# Fitting a nanobody to a PadR family regulator

How can one binder satisfy a surface that mixes aromatic rings, exposed backbone and charges of both signs? This site on the transcription regulator PadR N-terminal domain-containing protein sets tyrosine, proline and glycine on helices beside strands bearing lysine, arginine and glutamate. Covering nonpolar surface is favorable, but polar groups buried along with it need partners to replace water.

Target sequence: MSVDKTLLSGSTSMLLLKLLEEKDLYGYEMIESLRARSNNVFELKAGTLYPLLHSLEEKGFLTSYEKEIGGKTRKYYSITEAGKKHLIQKKKEWNEYSQAVAGILTFSAEGV

Starting nanobody sequence: QVQLVESGGGLVQPGGSLRLSCAASGFTSSSSTFESMGWFRQAPGQGLEAVAAITKSGDKIYYADSVKGRFTISRDNSKNTLYLQMNSLRAEDTAVYYCAAGWDYDDDDDFPFEYWGQGTLVTVSS

Folding the sequences together gives this model.
């Protein structure tokens, strides 16, 4: 069963910020982490990821820096204090949304 | 520090043409040629939209359906420069156009664009 792409895209930014709250990562590490931790629900393509990272950095939620690993330059991303505050807000919004949806979907006229 | 600098934006009438350029500079001692380069655009109040992309060898080229047949992407690897020839421009092409580039083209049909320019404004007045 596949999850609707509209629902997936609505949460992707929040999840990227969550990963970066835990540690600095480069793009492919984020793709693999989301895939593995979601049991293949979030299979981001690089073409989706990097424009999103750019947008988050433009908003001041991320910074980036270069790091050489094994003779290869990688661009690492780091969450900012503004990014951490944004993540807290997005988590609250998601929690309210998901509880509301779950309440409607699981409501039963039991005891009538 | 790697930098991408776009140029060639401006005001143009519908049906007109513009040619965007993107110069890459600031390379360290290693590679001086990106594996993937491309153009994105962002209209006011909208997200980034992929416009076109091209590999180092030119063997893979992508165009958004909205620009196919009107826009042509090309690159000059000896100058580290990316181009976008935009013909038959429409009001809906009005946007900030961003150059993007990446060192890899691993797997898939995807272009991993790690580096971004500051953008150049294209306005098509109707």
């Amino acid at each position: 069963m596949s999850v609707d792409k509209t629902l997936l895209s609505g949460s992707t930014s929040m999840l990227l910020l969550k990963l970066l709250e835990e540690k600095d990562l480069y793009g492919y590490e984020m793709i693999e982490s989301l895939r593995a931790r979601s049991n293949n629900v979030f299979e981001l393509k690089a073409g989706t990821l990097y424009p999103l990272l750019h947008s988050l950095e433009e908003k001041g939620f991320l910074t980036s820096y270069e790091k050489e690993i094994g003779g290869k330059t990688r661009k690492y991303y780091s969450i900012t204090e503004a990014g951490k505050k944004h993540l807290i807000q997005k988590k609250k919004e998601w929690n309210e949304y998901s509880q509301a949806v779950a309440g409607i979907l699981t409501f039963s006229a039991e005891g009538v | 520090q790697v930098q991408l600098v776009e140029s060639g934006g401006g005001l143009v009438q519908p049906g007109g043409s513009l040619r965007l350029s993107c110069a890459a500079s600031g390379f360290t001692s290693s590679s001086s040629t990106f594996e993937s380069m491309g153009w994105f655009r962002q209209a006011p109040g909208q997200g980034l939209e992929a416009v076109a992309a091209i590999t180092k060898s030119g063997d893979k080229i992508y165009y958004a359906d909205s620009v196919k047949g009107r826009f042509t992407i090309s690159r000059d690897n000896s100058k580290n420069t990316l181009y976008l020839q935009m013909n038959s421009l429409r009001a809906e092409d009005t946007a900030v156009y961003y150059c993007a580039a990446g060192w890899d083209y691993d797997d898939d049909d995807d272009f991993p664009f790690e580096y971004w320019g500051q953008g150049t404004l294209v306005t098509v007045s109707s």

All structures and effects on binding described here are computed predictions, not measurements. Numbering runs sequentially along each chain, without an antibody scheme.

At the start, the binder's framework residues F40, L48 and W116 cover the target's P51 and H54 patch, while its third antigen-binding loop, CDR3, reaches target K45, A46, Y50, E66, K72 and K75. Each variant is built from and compared with the template, the best design so far. All substitutions are in the binder, and in CDR3 unless noted.

## Variant 1

Q: D106 has no steady partner, and F113 grazes target Y50. Would D106F+F113R help or hurt the interaction?

A: It is predicted to hurt badly, and no reliable binding pose emerges. Replacing a ring with a charge may disturb the loop's packing, though either substitution could be responsible.

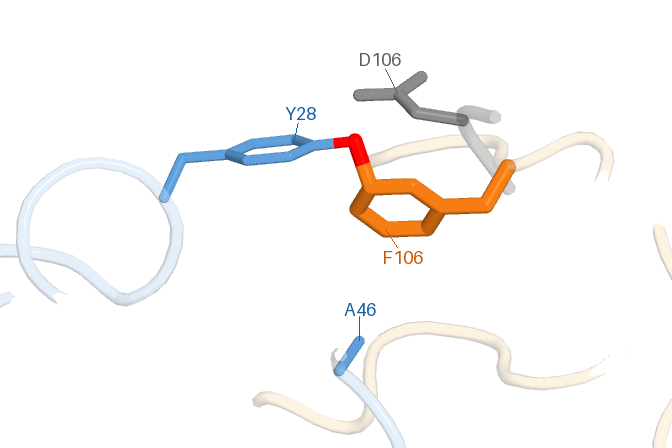
D106F is shown near target Y28 and A46, with the old side chain gray, the new one orange and target residues blue. In every panel, a dashed line is a polar contact in that particular model; the text counts only contacts that most of the models share.

## Variant 2

Q: D104 forms a salt bridge with target K72, while D106 is unengaged. With D104Q+D106I, does the binder hold on any differently?

A: Yes, its predicted hold weakens, and its placement becomes uncertain. Removing acids may reduce attraction to the target's basic strand.

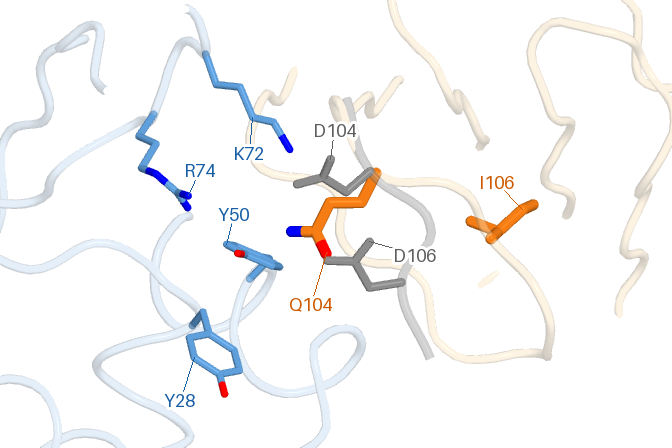
D104Q+D106I is shown with target Y28, Y50, K72 and R74.

## Variant 3

Q: F111 brushes target A46 and G47, and F113 brushes Y50. How does F111W+F113M change binding?

A: It boosts predicted binding and becomes the template. W111 only grazes target G47, and M113 only grazes Y50, so these contacts do not explain the gain.

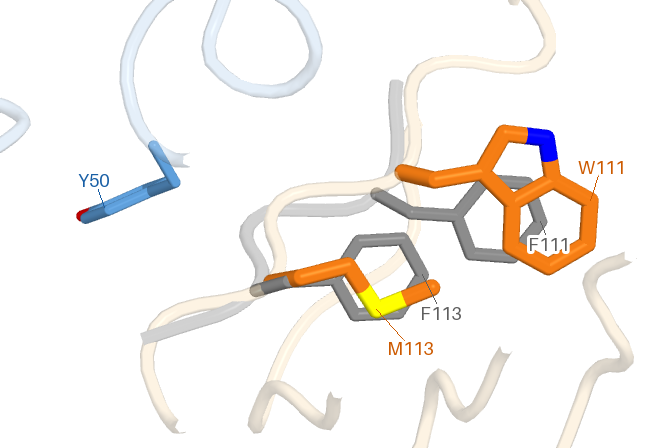
F111W+F113M is shown with target Y50.

## Variant 4

Q: W111 skims target G47, and P112 rests against target A46 and Y50. Does W111L+P112F damage, preserve or improve binding?

A: Modelled binding suffers greatly. F112 keeps proline's partners, and L111 lightly touches target A46, G47 and Y50. Binder D104 gains salt bridges to target K72 and R74, but binder D110 loses its hydrogen bond to the G47 backbone. The loop may be reshaped at a cost that the charge pairs cannot repay.

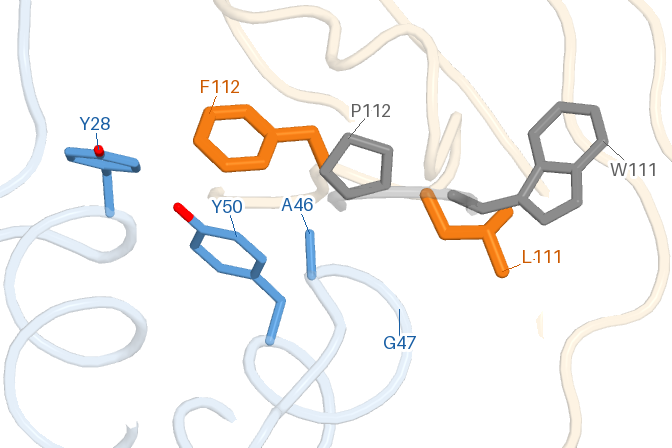
W111L+P112F is shown with target Y28, A46, G47 and Y50.

## Variant 5

Q: In the template, D104 just reaches target Y28, and W111 just reaches G47. After D104I+W111T, does the binder bind more or less avidly?

A: Far less avidly, the prediction suggests, with no dependable pose. Both new side chains branch close to the backbone, which may disfavor the loop's bound shape.

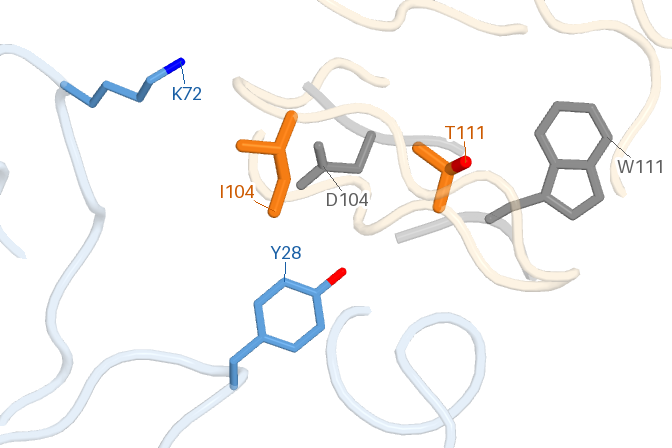
D104I+W111T is shown with target Y28 and K72.

## Variant 6

Q: D110 hydrogen-bonds to the target backbone at A46 and G47, E114 to target Y50 and K75, and Y115 to target E66. Verdict on D110I+E114W+Y115K?

A: Strongly detrimental to computed binding. No convincing complex forms, perhaps because several polar contacts are disturbed just as a bulky ring arrives at 114.

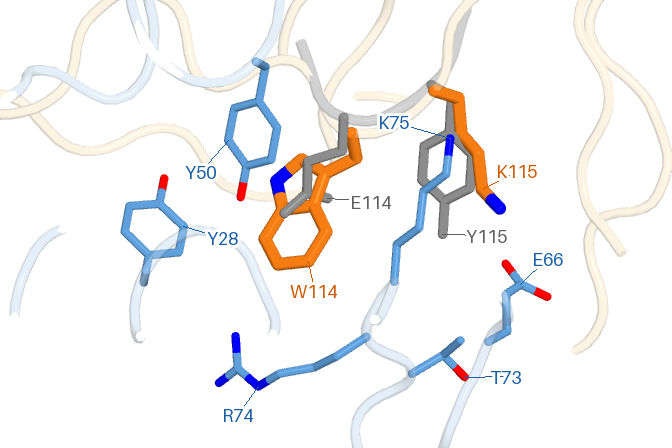
E114W and Y115K, laid onto the template's pose, are shown with target Y50, E66, K75 and nearby residues.

## Variant 7

Q: P112 lies against target A46 and Y50, and M113 grazes Y50. Would P112A+M113F help or hurt?

A: It is predicted to hurt. A112 retains target Y50 but not A46, and F113 hardly touches Y50. Framework contacts also disappear, between binder L48 and target P51 and between binder Y98 and target H54, suggesting that loop changes can alter how the whole nanobody sits.

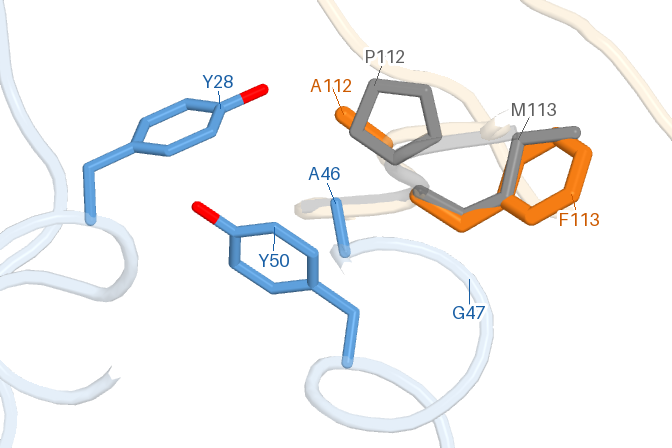
P112A+M113F is shown with target Y28, A46, G47 and Y50.

## Variant 8

Q: W103 skims target T73, D108 skims K45, and D110 bonds to the target's A46 and G47 backbone. Does swapping in W103Y+D108Y+D110Q change the binder's hold?

A: Yes, the modelled hold loosens. Y103 has no steady partner, while Y108 and Q110 merely brush target K45 and A46, respectively. The lost backbone bonds may outweigh a new salt bridge from binder D104 to target R74.

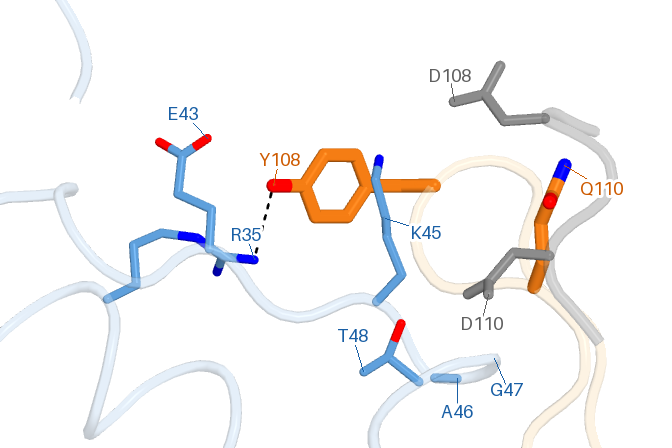
D108Y and D110Q are shown with target K45, A46, G47 and nearby residues.

## Variant 9

Q: D110 bonds to the target's A46 and G47 backbone, P112 meets target A46 and Y50, and E114 hydrogen-bonds to target Y50 and K75. How does D110I+P112S+E114P change binding?

A: It greatly boosts predicted binding and becomes the template. The pose shifts, leaving I110 without steady contact and S112 only brushing its old partners. P114 fits against target Y50 and K75 and keeps the backbone hydrogen bond to K75, while binder Y105 settles along target K72, T73 and R74. Proline may stiffen the loop in a favorable shape, but its contribution is not isolated.

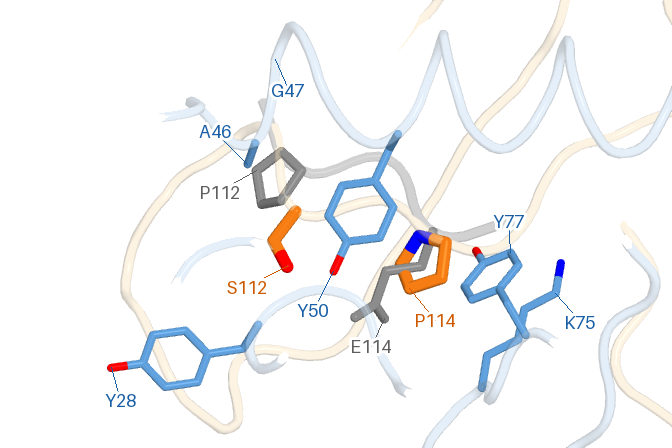
P112S and E114P are shown with target Y28, A46, G47, Y50, K75 and Y77.

## Variant 10

Q: M113 grazes target Y50, while Y115 lies against target E66 and K75 and hydrogen-bonds to E66. Does M113F+Y115H damage, preserve or improve binding?

A: Computed binding suffers heavily. F113 presses against target A46 and Y50, but H115 scarcely reaches E66. Histidine may be too short to replace tyrosine's hydroxyl, and the extra contact at 113 need not be beneficial.

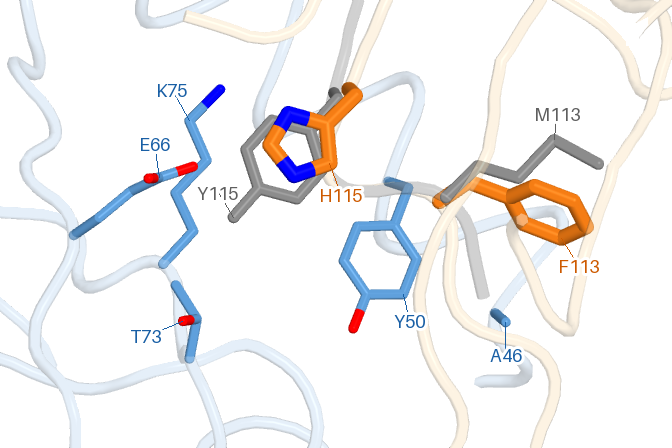
M113F+Y115H is shown with target A46, Y50, E66, T73 and K75.

## Variant 11

Q: T28, in CDR1, has no steady partner; S112 brushes target A46 and Y50, and M113 brushes Y50. After T28R+S112P+M113F, is binding more or less avid?

A: Much less avid, by prediction. R28 forms a salt bridge with target E68, and P112 and F113 both meet target Y50. However, binder Y105 leaves target K72 and T73, and binder Y98 leaves H54, so local gains may come at the expense of overall fit.

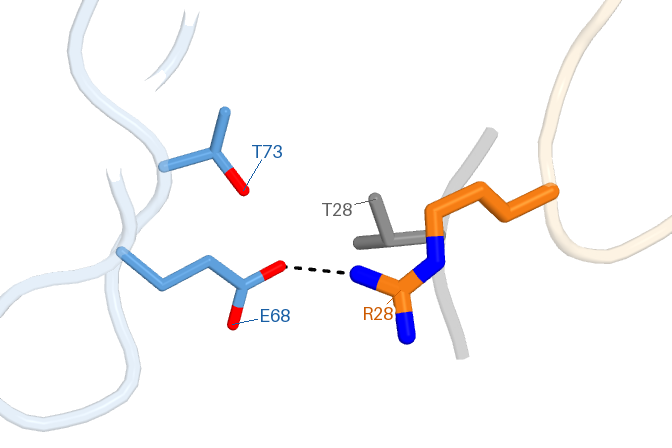
T28R is shown with target E68 and T73.

## Variant 12

Q: Y105 lies along target K72, T73 and R74, bonding to the T73 backbone. D107 grazes target Y28, and S112 grazes A46 and Y50. Verdict on Y105E+D107L+S112W?

A: Severely detrimental in the prediction, with no trustworthy pose. Glutamate lacks tyrosine's broad face, and tryptophan may crowd position 112, but these effects cannot be separated.

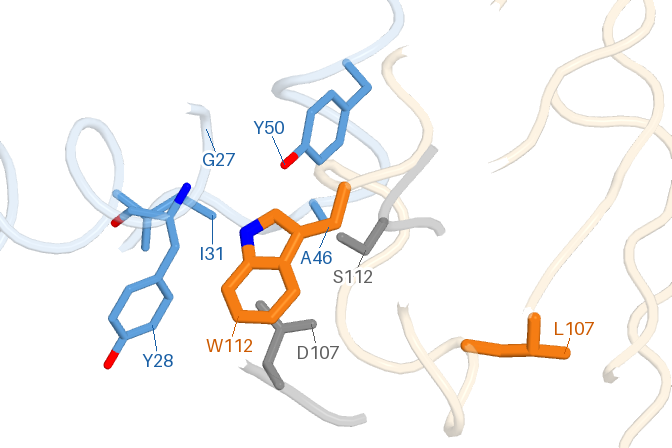
D107L and S112W, laid onto the template's pose, are shown with target G27, Y28, I31, A46 and Y50.

## Variant 13

Q: D107 lightly touches target Y28, and D109 rests on target A46. Would D107E+D109G help or hurt?

A: It is expected to hurt. The longer E107 lies against target Y28, but G109 loses A46, and binder Y105 slips from target K72 and T73. Glycine's flexibility may loosen the loop.

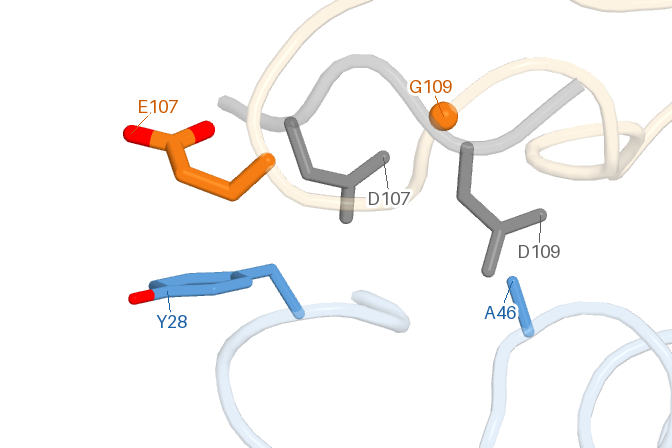
D107E+D109G is shown with target Y28 and A46.

## Variant 14

Q: S30, in CDR1, skims target E68, D107 skims target Y28, and P114 sits against target Y50 and K75. With S30L+D107P+P114A, does the binder hold on any differently?

A: Yes, its predicted hold falls sharply, and the pose is unresolved. Removing one proline and adding another may put rigidity in an unsuitable place, although L30 could also contribute.

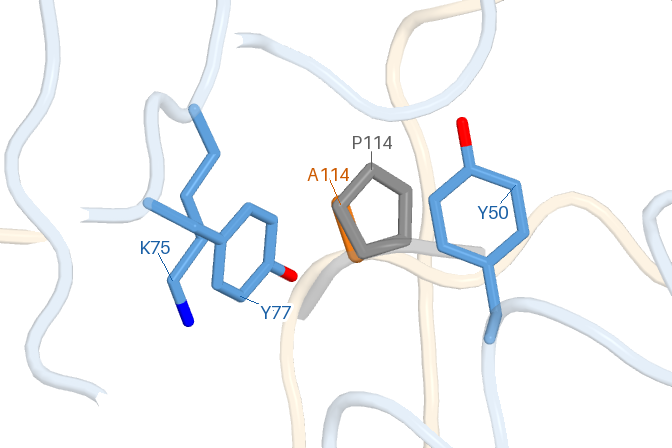
P114A is shown with target Y50, K75 and Y77.

## Variant 15

Q: D109 contacts target A46, and W111 now covers target A46 and G47. How does D109Y+W111Q change binding?

A: It greatly erodes modelled binding. Y109 finds no steady partner, Q111 keeps only target G47, and binder Y105 loses packing against target T73 and R74. A broad ring may cover the small alanine and glycine residues better than glutamine can.

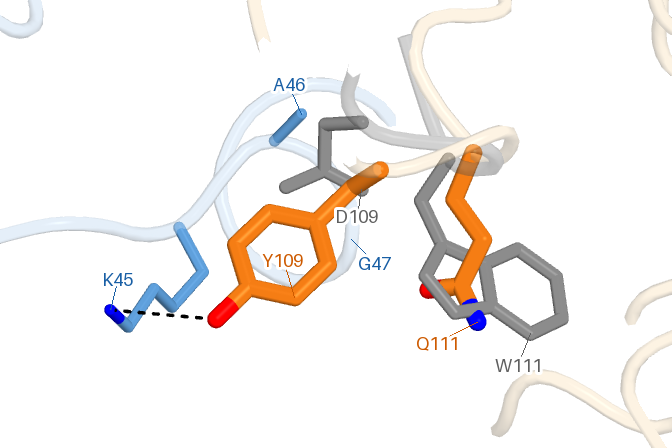
D109Y+W111Q is shown with target K45, A46 and G47.

## Variant 16

Q: Y105 spans target K72 to R74. D106 hydrogen-bonds to target Y26, contacts Y28 and forms a salt bridge with R74. Does Y105Q+D106Y damage, preserve or improve binding?

A: Predicted binding is about the same, and the template stays. Q105 makes no lasting contact, but Y106 nestles against target Y28 and I31 and hydrogen-bonds to E32. This new patch plausibly offsets the lost strand contacts.

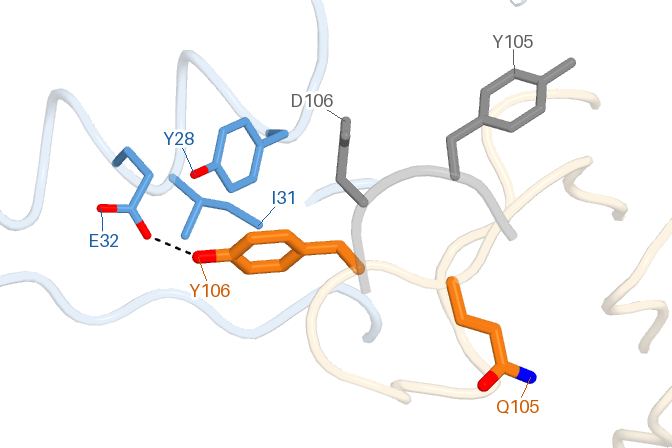
Y105Q+D106Y is shown with target Y28, I31 and E32, with the template binder laid onto the new pose.

## Variant 17

Q: Y105 lines the target strand from K72 to R74, and M113 grazes target Y50. After Y105Q+M113I, does the binder bind more or less avidly?

A: Far less avidly, as modelled. Q105 only brushes target T73 and R74, I113 only brushes Y50, and binder Y98 loses target H54. Losing Y105 may be costly without Y106 to compensate, or branched isoleucine may distort the loop.

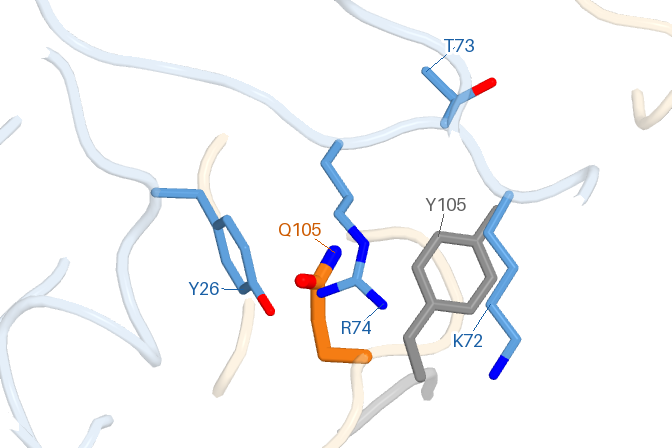
Y105Q is shown with target Y26, K72, T73 and R74.

## Variant 18

Q: D109 meets target A46, M113 skims target Y50, and Y115 contacts target K75 and hydrogen-bonds to E66. Verdict on D109S+M113V+Y115F?

A: Highly detrimental to predicted binding, with no reliable placement. Phenylalanine lacks the hydroxyl that bonds to target E66, a plausible cost, though the other substitutions may share the blame.

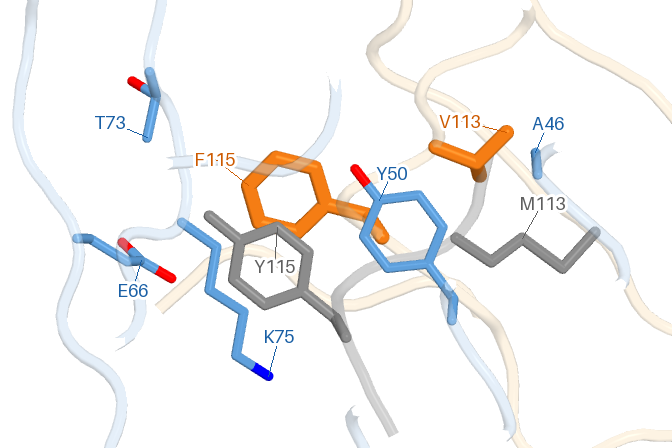
M113V and Y115F are shown with target A46, Y50, E66, T73 and K75.

## What the target wants

The best design is variant 9, which carries forward variant 3 and is predicted to bind far better than the start. Its full set of substitutions is D110I+F111W+P112S+F113M+E114P.

Final sequence: QVQLVESGGGLVQPGGSLRLSCAASGFTSSSSTFESMGWFRQAPGQGLEAVAAITKSGDKIYYADSVKGRFTISRDNSKNTLYLQMNSLRAEDTAVYYCAAGWDYDDDDIWSMPYWGQGTLVTVSS

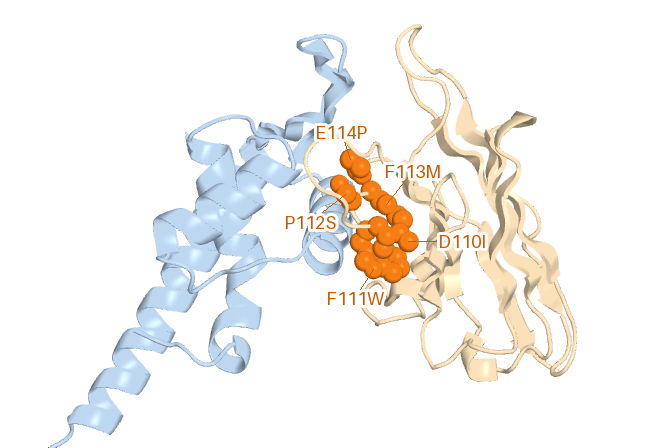
The whole final complex is shown with the target pale blue, the binder pale orange and side chains that differ from the start as orange spheres.

On the target's helices, the predictions favor nonpolar and aromatic cover. Binder F40, L48, Y98 and W116 enclose the patch around target P51 and H54, while binder W111 covers target A46 and G47, with D109 alongside.

Toward the strands, they favor rings combined with well-placed polar groups: binder P114 against target Y50 and K75, Y115 offering its hydroxyl to target E66, and Y105 along target K72 to R74. Binder D106 supplies an acid for target R74 and Y26, although glutamine at 105 paired with tyrosine at 106 does about as well.

The predictions also favor keeping methionine at binder position 113 and serine at 112 in this loop, despite their light contacts. Every variant replacing either fares worse, though always with other substitutions present, so these preferences remain inferences. What they disfavor is shrinking the ring at 111, removing the hydroxyl at 115, or gaining a salt bridge while surrendering established packing, such as binder Y98 against target H54.